# Substitutions in an antibody Fv designed against a HigA family antidote protein

The target was an addiction module antidote protein of the HigA family, from Bacillota.

Target sequence: MKSNHDISAIPPETVIWEQIRMHNMKKEEFTDRMFLSKENADSLLNGKMKLTYDIALRLKHVFGNSTDFWLNLESAYRKNKSELFK

Starting Fv, numbered sequentially along each chain: VH: QVQLKESGPGLVAPSQSLSITCTVSGFSLTEYGVHWVRQPPGKGLEWLGVIRRYGGKAYNSALMSRVSISKDNSKSQVFLKMKSLQTDDTAMYYCARSPGTYWSDGVPMEYWGQGTSVTVSS VL: QAVVTQESALTTSPGETVTLTCRSSTGAVTTSNEANWVQEKPDHLFTGLIGGTSNRAPGVPARFSGSLIGDKAALTITGAQTEDEAIYFCALQFSITAVFGGGTKLTVL

Folding the sequences together gives this model.
């Protein structure tokens, strides 16, 4: 069950939380550096927000990974989720 | 009680650099960010950039190659630097406080300084 | 760079409701644009009114409200007063940057 769908579909917010922890960043500081409201940051970190190009660009500015890295995480997650509900 | 005051050179020659200092009182730069905005004579407002309480920065994309913003929290000062000034950089220059807290929406500029006039002329 | 457009001038009377609008060249204005409204009174007296589309700054009279109407951000003054005669600028966030509109001169006769 965890093979093709779960491995290729790590939720983007899981990777974001790992980056926050690795940078010793508080949630408040992440929210500020992302230029997000509290509500939008909560939505992103709880997996309730689509990781758009705009959000990917902000994540690049905060953590240094490429915009394509973040977009590919979102694309893989959405593809896996769509296949589960077919 | 909340105050922001801009201090700049007044007159700058073309091709030279501009430095403006925003001195704040009644709040801490560790709690609130500061925006820089300018208004050319007879025209509207142009956002130049922001420095956030945690030091995050963003700039007007048309100007980002020649604008930088920094601060000194202990002196309650925010600095605007612009290079390669031209006559169309003549404007009133303002600093404005953003709300402190988790809320970061880019532009609730509640309190403004009185502005400082900068003229770019030979 | 995005262009933000406002009415150049509007006229109203004391007690009337007036709505100022703020349009984006990139498409419909949404909450992600974090619309902000700033008032300029004579002698370059600037005061922030609304941020985050609808959040009034502390001390701003309740007659000022912000919203989204259709594809635009809107500032509504319900029961305009003579002291509301001013220039009103909106600003929209695009990613981590912001763009001001041209400003609306509101006359209250």
């Amino acid at each position: 069950m965890k093979s093709n769908h779960d491995i290729s579909a790590i939720p983007p917010e899981t990777v974001i939380w790992e980056q926050i922890r690795m940078h010793n960043m508080k949630k408040e500081e992440f929210t500020d550096r992302m230029f997000l409201s509290k509500e939008n940051a909560d939505s992103l970190l709880n997996g309730k927000m689509k990781l758009t190009y705009d959000i990917a660009l902000r994540l690049k500015h905060v953590f240094g990974n490429s915009t394509d890295f973040w977009l590919n995480l979102e694309s893989a997650y959405r593809k896996n989720k769509s296949e589960l509900f077919k | 009680q909340v105050q922001l005051k801009e201090s700049g050179p007044g007159l700058v020659a073309p091709s030279q650099s501009l430095s403006i200092t925003c001195t704040v009182s009644g709040f801490s730069l560790t709690e609130y960010g500061v925006h820089w905005v300018r208004q050319p004579p007879g025209k509207g407002l142009e956002w130049l950039g922001v420095i956030r309480r945690y030091g995050g920065k963003a700039y007007n994309s048309a100007l980002m190659s020649r604008v930088s913003i920094s601060k000194d929290n202990s002196k309650s000062q925010v600095f605007l630097k612009m290079k390669s000034l031209q006559t169309d950089d003549t404007a009133m220059y303002y600093c404005a406080r953003s709300p402190g807290t988790y809320w970061s929406d880019g532009v609730p500029m509640e309190y403004w300084g009185q502005g400082t006039s900068v003229t770019v002329s030979s | 760079q995005a262009v933000v457009t406002q009415e150049s001038a509007l006229t109203t009377s004391p007690g009337e409701t007036v709505t100022l609008t703020c349009r984006s060249s990139t498409g419909a204005v949404t909450t992600s644009n974090e619309a902000n409204w700033v008032q300029e009174k004579p002698d370059h007296l600037f005061t922030g009114l609304i941020g985050g589309t609808s959040n009034r700054a502390p001390g701003v009279p309740a007659r000022f409200s912000g919203s989204l109407i259709g594809d635009k951000a809107a500032l509504t003054i319900t029961g305009a007063q003579t002291e509301d005669e001013a220039i009103y600028f909106c600003a929209l966030q695009f990613s981590i940057t912001a763009v001001f509109g041209g400003g609306t001169k509101l006359t209250v006769l």

Nothing was measured at the bench, and all structures and effects on binding are computational predictions.

## 1. VH R52T and VL Q93R

The pairing of VH R52T with VL Q93R was computed to be favorable relative to the starting Fv, and it became the working design. In CDR-H2, VH R52 had formed a salt bridge with target D32 and packed against target D32 and F35. Threonine kept that packing and hydrogen-bonded to the aspartate, suggesting that a short polar side chain sufficed. In CDR-L3, VL Q93 had hydrogen-bonded to the backbone of target F35, whereas arginine found no stable partner at this stage. VL S95 also lost a backbone hydrogen bond to target R58. The contacts did not readily explain the gain.

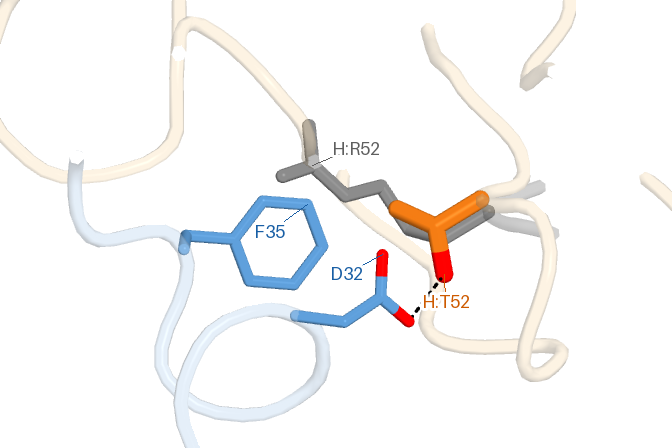
VH R52T beside target D32 and F35, with the old side chain in gray, the new one in orange and target residues in blue. Each close-up shows one of several predicted models, with close polar atoms joined by dashes; the text follows the consensus of the predictions, so the two can differ.

## 2. VH Y54G and S104G

Introducing VH Y54G and S104G was computed to be unfavorable, so the working design stood. Glycine at VH 54 in CDR-H2 preserved the backbone hydrogen bond to target D32 but lost the tyrosine's packing against the helical target residues E29 and D32. VH T52 also stopped packing against that aspartate, although VH G56 gained a backbone hydrogen bond to it. VH S104 in CDR-H3 had only grazed target S37, making removal of the ring the likelier cause.

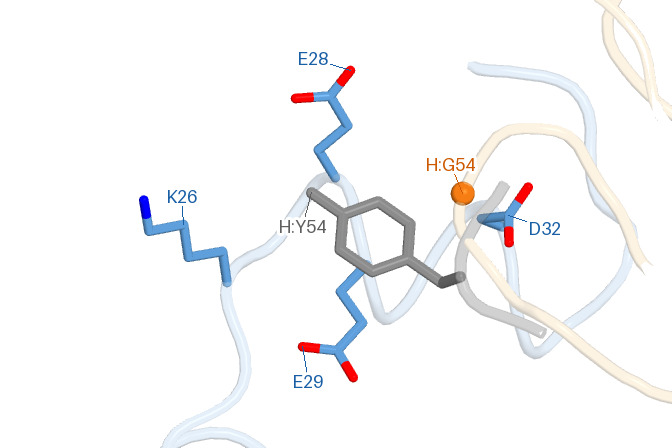
VH Y54G with target K26, E28, E29 and D32.

## 3. VH V50F and Y102V

The mutant carrying VH V50F and Y102V was computed to be strongly unfavorable and was discarded. VH V50 in CDR-H2 and VH Y102 in CDR-H3 had both rested against target F35. No reliable binding pose emerged, leaving the new contacts unknown. Enlarging one neighbor of that phenylalanine while shrinking another may have spoiled the fit around it.

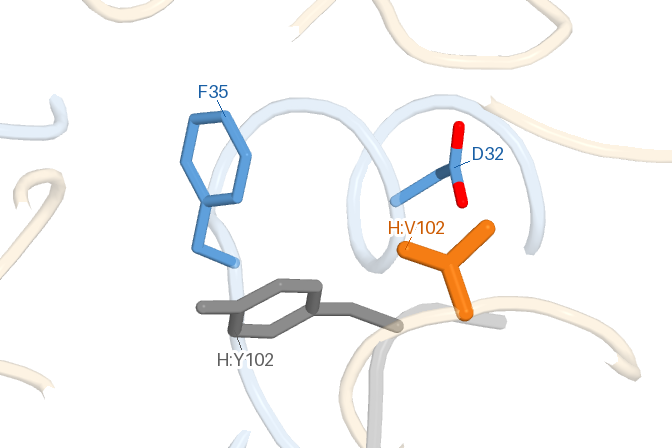
VH Y102V near target D32 and F35.

## 4. VH Y102M and VL I96D

Together, VH Y102M and VL I96D were computed to be highly unfavorable, and neither was kept. The tyrosine had packed against target F35, and VL I96 in CDR-L3 against target F35 and R58. The mutant could not be placed on the target with confidence. Aspartate might in principle pair with the arginine, but a charge beside the nonpolar phenylalanine ring was plausibly costly, as was losing the tyrosine.

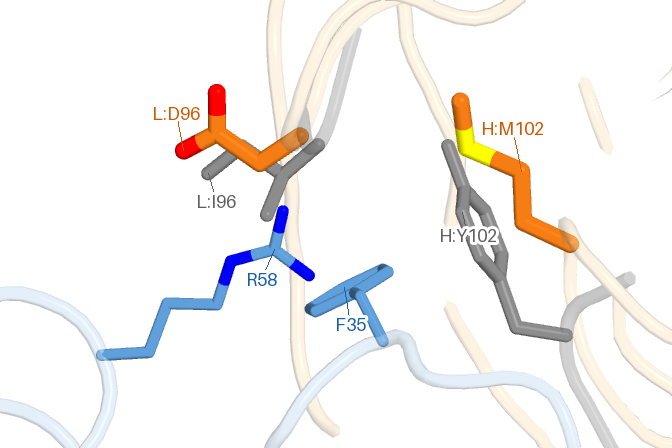
VH Y102M and VL I96D with target F35 and R58, the mutant superimposed on the earlier design's pose.

## 5. VH S104G, VH P108L and VL E34N

The combination of VH S104G, VH P108L and VL E34N was computed to be roughly neutral and was not adopted. VH S104 and the CDR-L1 residue VL E34 each lost a glancing contact with target S37. Neither proline nor leucine at VH 108 in CDR-H3 engaged the target steadily. These side chains appeared to be peripheral to the interface.

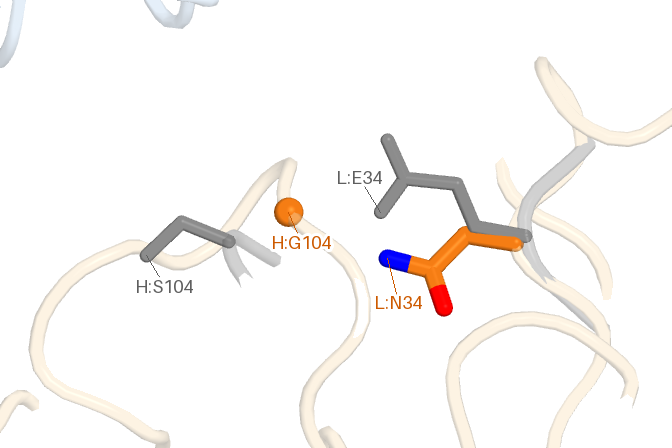
VH S104G and VL E34N, with the previous binder superimposed on the new pose and no target residue near enough to draw.

## 6. VH A58P, VH S104G and VL S95N

A mutant combining VH A58P, VH S104G and VL S95N was computed to be markedly unfavorable, leaving the working design unchanged. VH A58 in CDR-H2 had lain against target F35, and VL S95 in CDR-L3 had hydrogen-bonded to target D54 and R58. Without a trustworthy pose, the cause remained uncertain. Proline may have distorted the backbone, or asparagine may have fitted poorly where a small hydroxyl had served. VH S104G, tolerated in mutant 5, was less suspect.

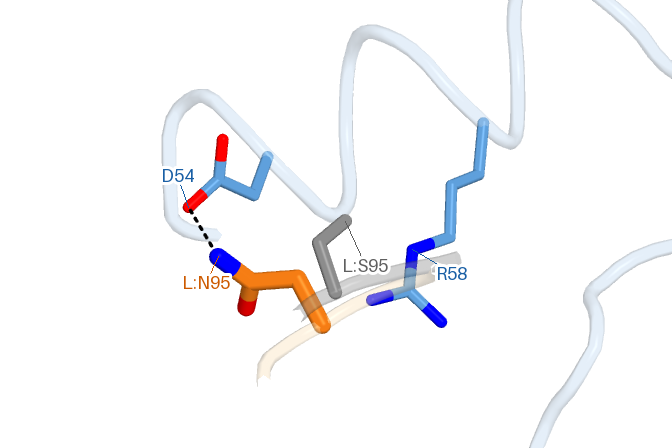
VL S95N beside target D54 and R58.

## 7. VH Y54F, S104G and V107G

The substitutions VH Y54F, S104G and V107G were computed to be favorable as a set, and all entered the working design. VH F54 retained the tyrosine's contacts with target E29 and D32, adding packing against target E28 and a backbone hydrogen bond to target R33. In CDR-H3, VH G104 only brushed target S37, and VH 107 had no persistent contact before or after. Better seating of the ring along the target helix was a plausible explanation, although the glycines could have helped by changing the loop's shape.

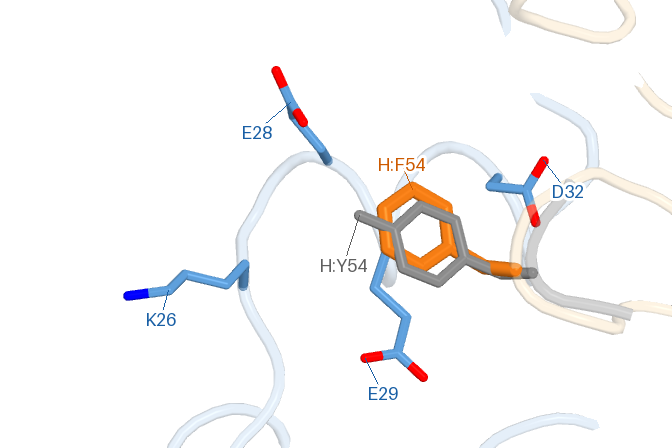
VH Y54F with target K26, E28, E29 and D32.

## 8. VH F54G and Y102N

Against the updated working design, VH F54G with Y102N was computed to be unfavorable and was dropped. The broad contact of VH F54 with the target helix shrank to a faint touch on target D32, and VH R53 lost its salt bridge with target E28. VH Y102 had by then packed against target T31; asparagine instead met target F35 and hydrogen-bonded to the backbone of target L36. These new contacts apparently did not offset the losses.

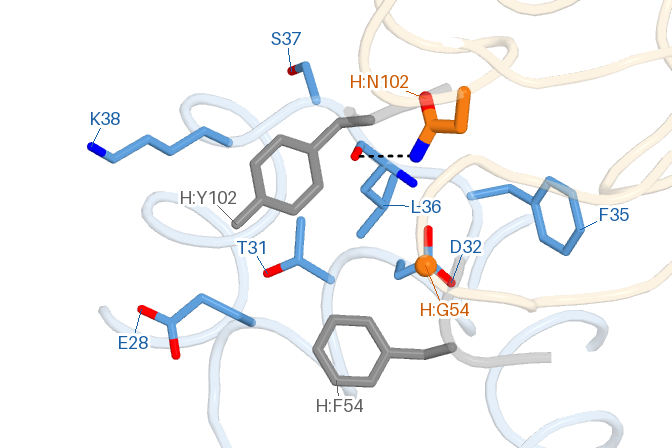
VH Y102N and F54G with target E28, T31, D32, F35, L36, S37 and K38.

## 9. VH Y102F and VL I96M

VH Y102F and VL I96M were jointly computed to be unfavorable, and the working design was retained. Without its hydroxyl, the VH 102 ring packed against target F35 in place of T31. Methionine at VL 96 maintained the contacts with target F35 and R58 and also reached target H61. Loss of either the hydroxyl or isoleucine's rigid, branched shape might have been responsible.

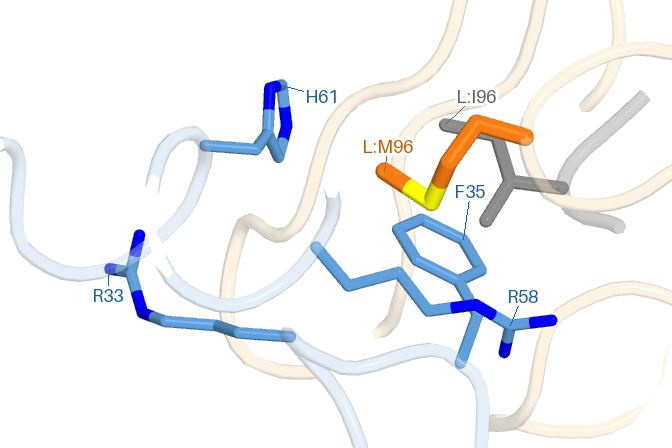
VL I96M among target R33, F35, R58 and H61.

## 10. VH F54K and G104T

The effect of VH F54K plus G104T was computed to be unfavorable, so both were set aside. Lysine kept the packing and backbone hydrogen bond with target D32 but lost the contacts with target E28, E29 and R33. It formed no salt bridge despite its acidic surroundings, suggesting that this surface suited a flat ring better than a flexible cation. VH T104 only skimmed target F35, L36 and S37.

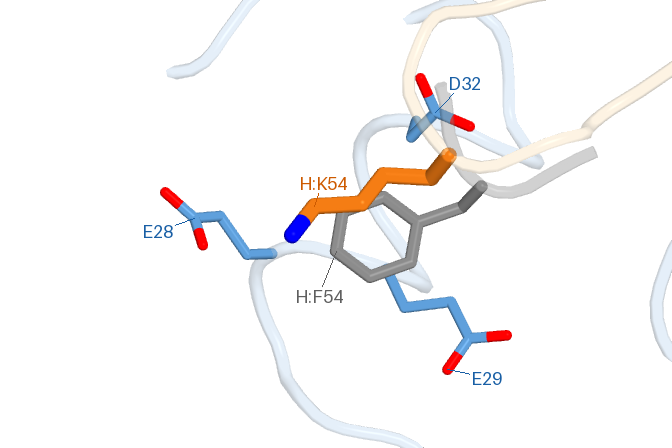
VH F54K near target E28, E29 and D32.

## 11. VH G104E and VL I96L

Combining VH G104E with VL I96L was computed to be unfavorable, and the mutant was not carried forward. Glutamate packed against target F35, L36 and S37, a loop that glycine had scarcely reached. Leucine kept the isoleucine's contacts with target F35 and R58 and added target H61. The added contacts did not account for the result, though partial burial of the glutamate or altered branching at VL 96 could have carried a cost.

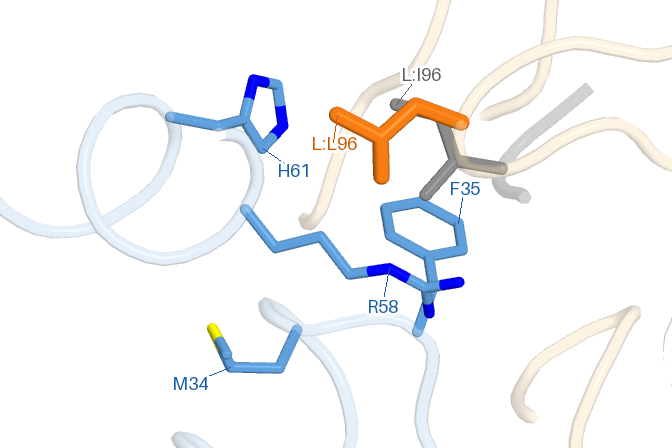
VL I96L among target M34, F35, R58 and H61.

## 12. VH R53S and G56Y

The CDR-H2 substitutions VH R53S and G56Y were computed to be strongly unfavorable and were rejected. VH R53 had formed a salt bridge with target E28, while VH G56 had lightly touched target D32, R33 and F35. No dependable pose was obtained. Serine could not supply the positive charge, and tyrosine may have been too large for a position so near the target.

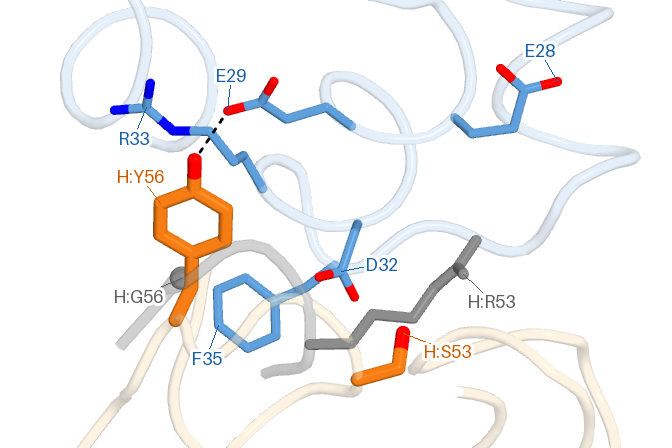
VH G56Y and R53S with target E28, E29, D32, R33 and F35.

## 13. VH G56A and T101K

The mutant bearing VH G56A and T101K was computed to be favorable and replaced the working design. Alanine turned the glycine's marginal contacts into packing against target R33 and F35, although VH V50 ceased to pack against the latter. VH K101 in CDR-H3, like the threonine before it, only grazed target D32. The added methyl group probably filled a small gap, but attraction between the lysine and the acidic helix could also have contributed.

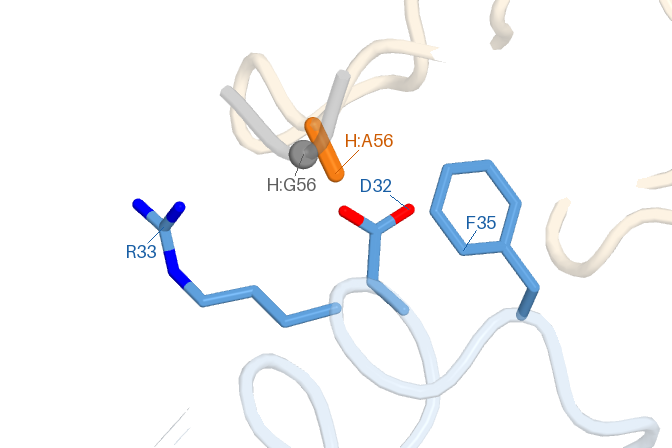
VH G56A beside target D32, R33 and F35.

## 14. VH F54G and VL A98L

When VH F54G accompanied VL A98L, the result was computed to be unfavorable, and neither was retained. Glycine kept only the backbone hydrogen bond to target D32, and VH A56 lost its packing against target R33. VL 98 in CDR-L3 made no lasting contact as either residue, which again pointed to the missing ring at VH 54.

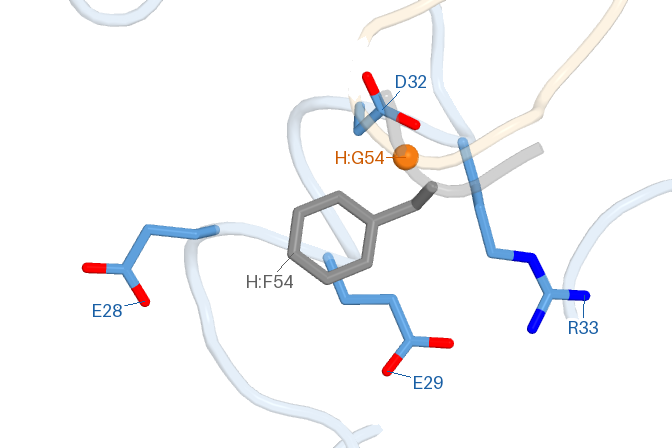
VH F54G with target E28, E29, D32 and R33.

## 15. VH A56L, VH Y102H and VL R93I

The set of VH A56L, VH Y102H and VL R93I was computed to be highly unfavorable and was discarded. Leucine still packed against target R33 and F35. VH Y102 had spanned target E28, T31, D32 and K38; histidine kept the first two, hydrogen-bonded to the aspartate and lost the lysine. In the working design, VL R93 had hydrogen-bonded to the backbone of target F35 while lying near the like-charged target R58. Isoleucine removed both features and only brushed target F35, D54 and R58.

Elsewhere, VH T52 lost its hydrogen bond to target D32 and its packing against target D32 and F35. The losses seemingly outweighed new packing of VH V50 against target F35, a salt bridge from VH R53 to target D32, and a backbone hydrogen bond between VH W103 and target S37. No single substitution could be assigned the blame.

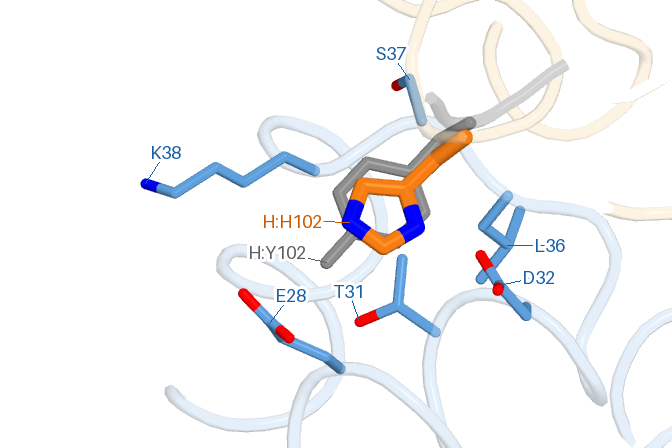
VH Y102H with target E28, T31, D32, L36, S37 and K38.

## The resulting design and the target's preferences

Mutant 13 was the best design overall and was computed to be far more favorable than the starting Fv, with a confidently predicted interface. It carried VH R52T, Y54F, G56A, T101K, S104G and V107G, together with VL Q93R.

Final Fv: VH: QVQLKESGPGLVAPSQSLSITCTVSGFSLTEYGVHWVRQPPGKGLEWLGVITRFGAKAYNSALMSRVSISKDNSKSQVFLKMKSLQTDDTAMYYCARSPGKYWGDGGPMEYWGQGTSVTVSS VL: QAVVTQESALTTSPGETVTLTCRSSTGAVTTSNEANWVQEKPDHLFTGLIGGTSNRAPGVPARFSGSLIGDKAALTITGAQTEDEAIYFCALRFSITAVFGGGTKLTVL

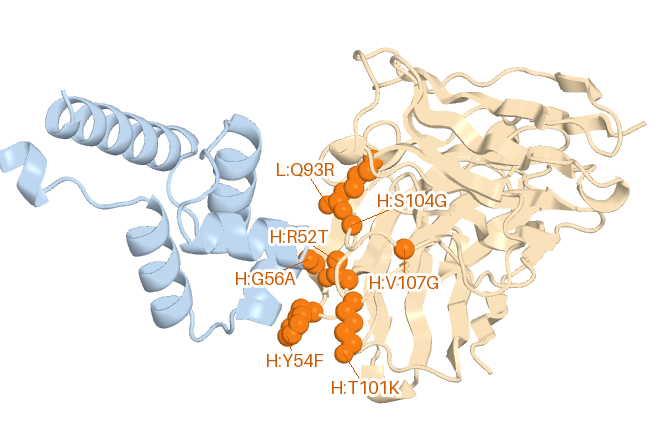
The final complex, with the target in pale blue, the binder in pale orange and side chains that differ from the start as orange spheres.

Because substitutions were always made in groups, preferences at single positions remained inferences. Along target E28 to R33, the predictions favored phenylalanine at VH 54, a short hydrogen-bonding threonine at VH 52 facing target D32, and arginine at VH 53 paired with target E28. Tyrosine at VH 102 covered the same helix and reached target K38. Around target F35, they favored compact nonpolar side chains, namely alanine at VH 56 and 58 and isoleucine at VL 96. Hydrogen bonds from VL R93 to the backbone of target F35, and from VL S95 to target D54 and R58, flanked this packing, while VH D105 engaged target S37 and K38.

The predictions disfavored mutants that removed the ring at VH 54, replaced VH Y102 or VL I96 even conservatively, or put a bulky residue at VH 56. On this surface, they appeared to favor a close fit of shape over extra reach or a nominally complementary charge.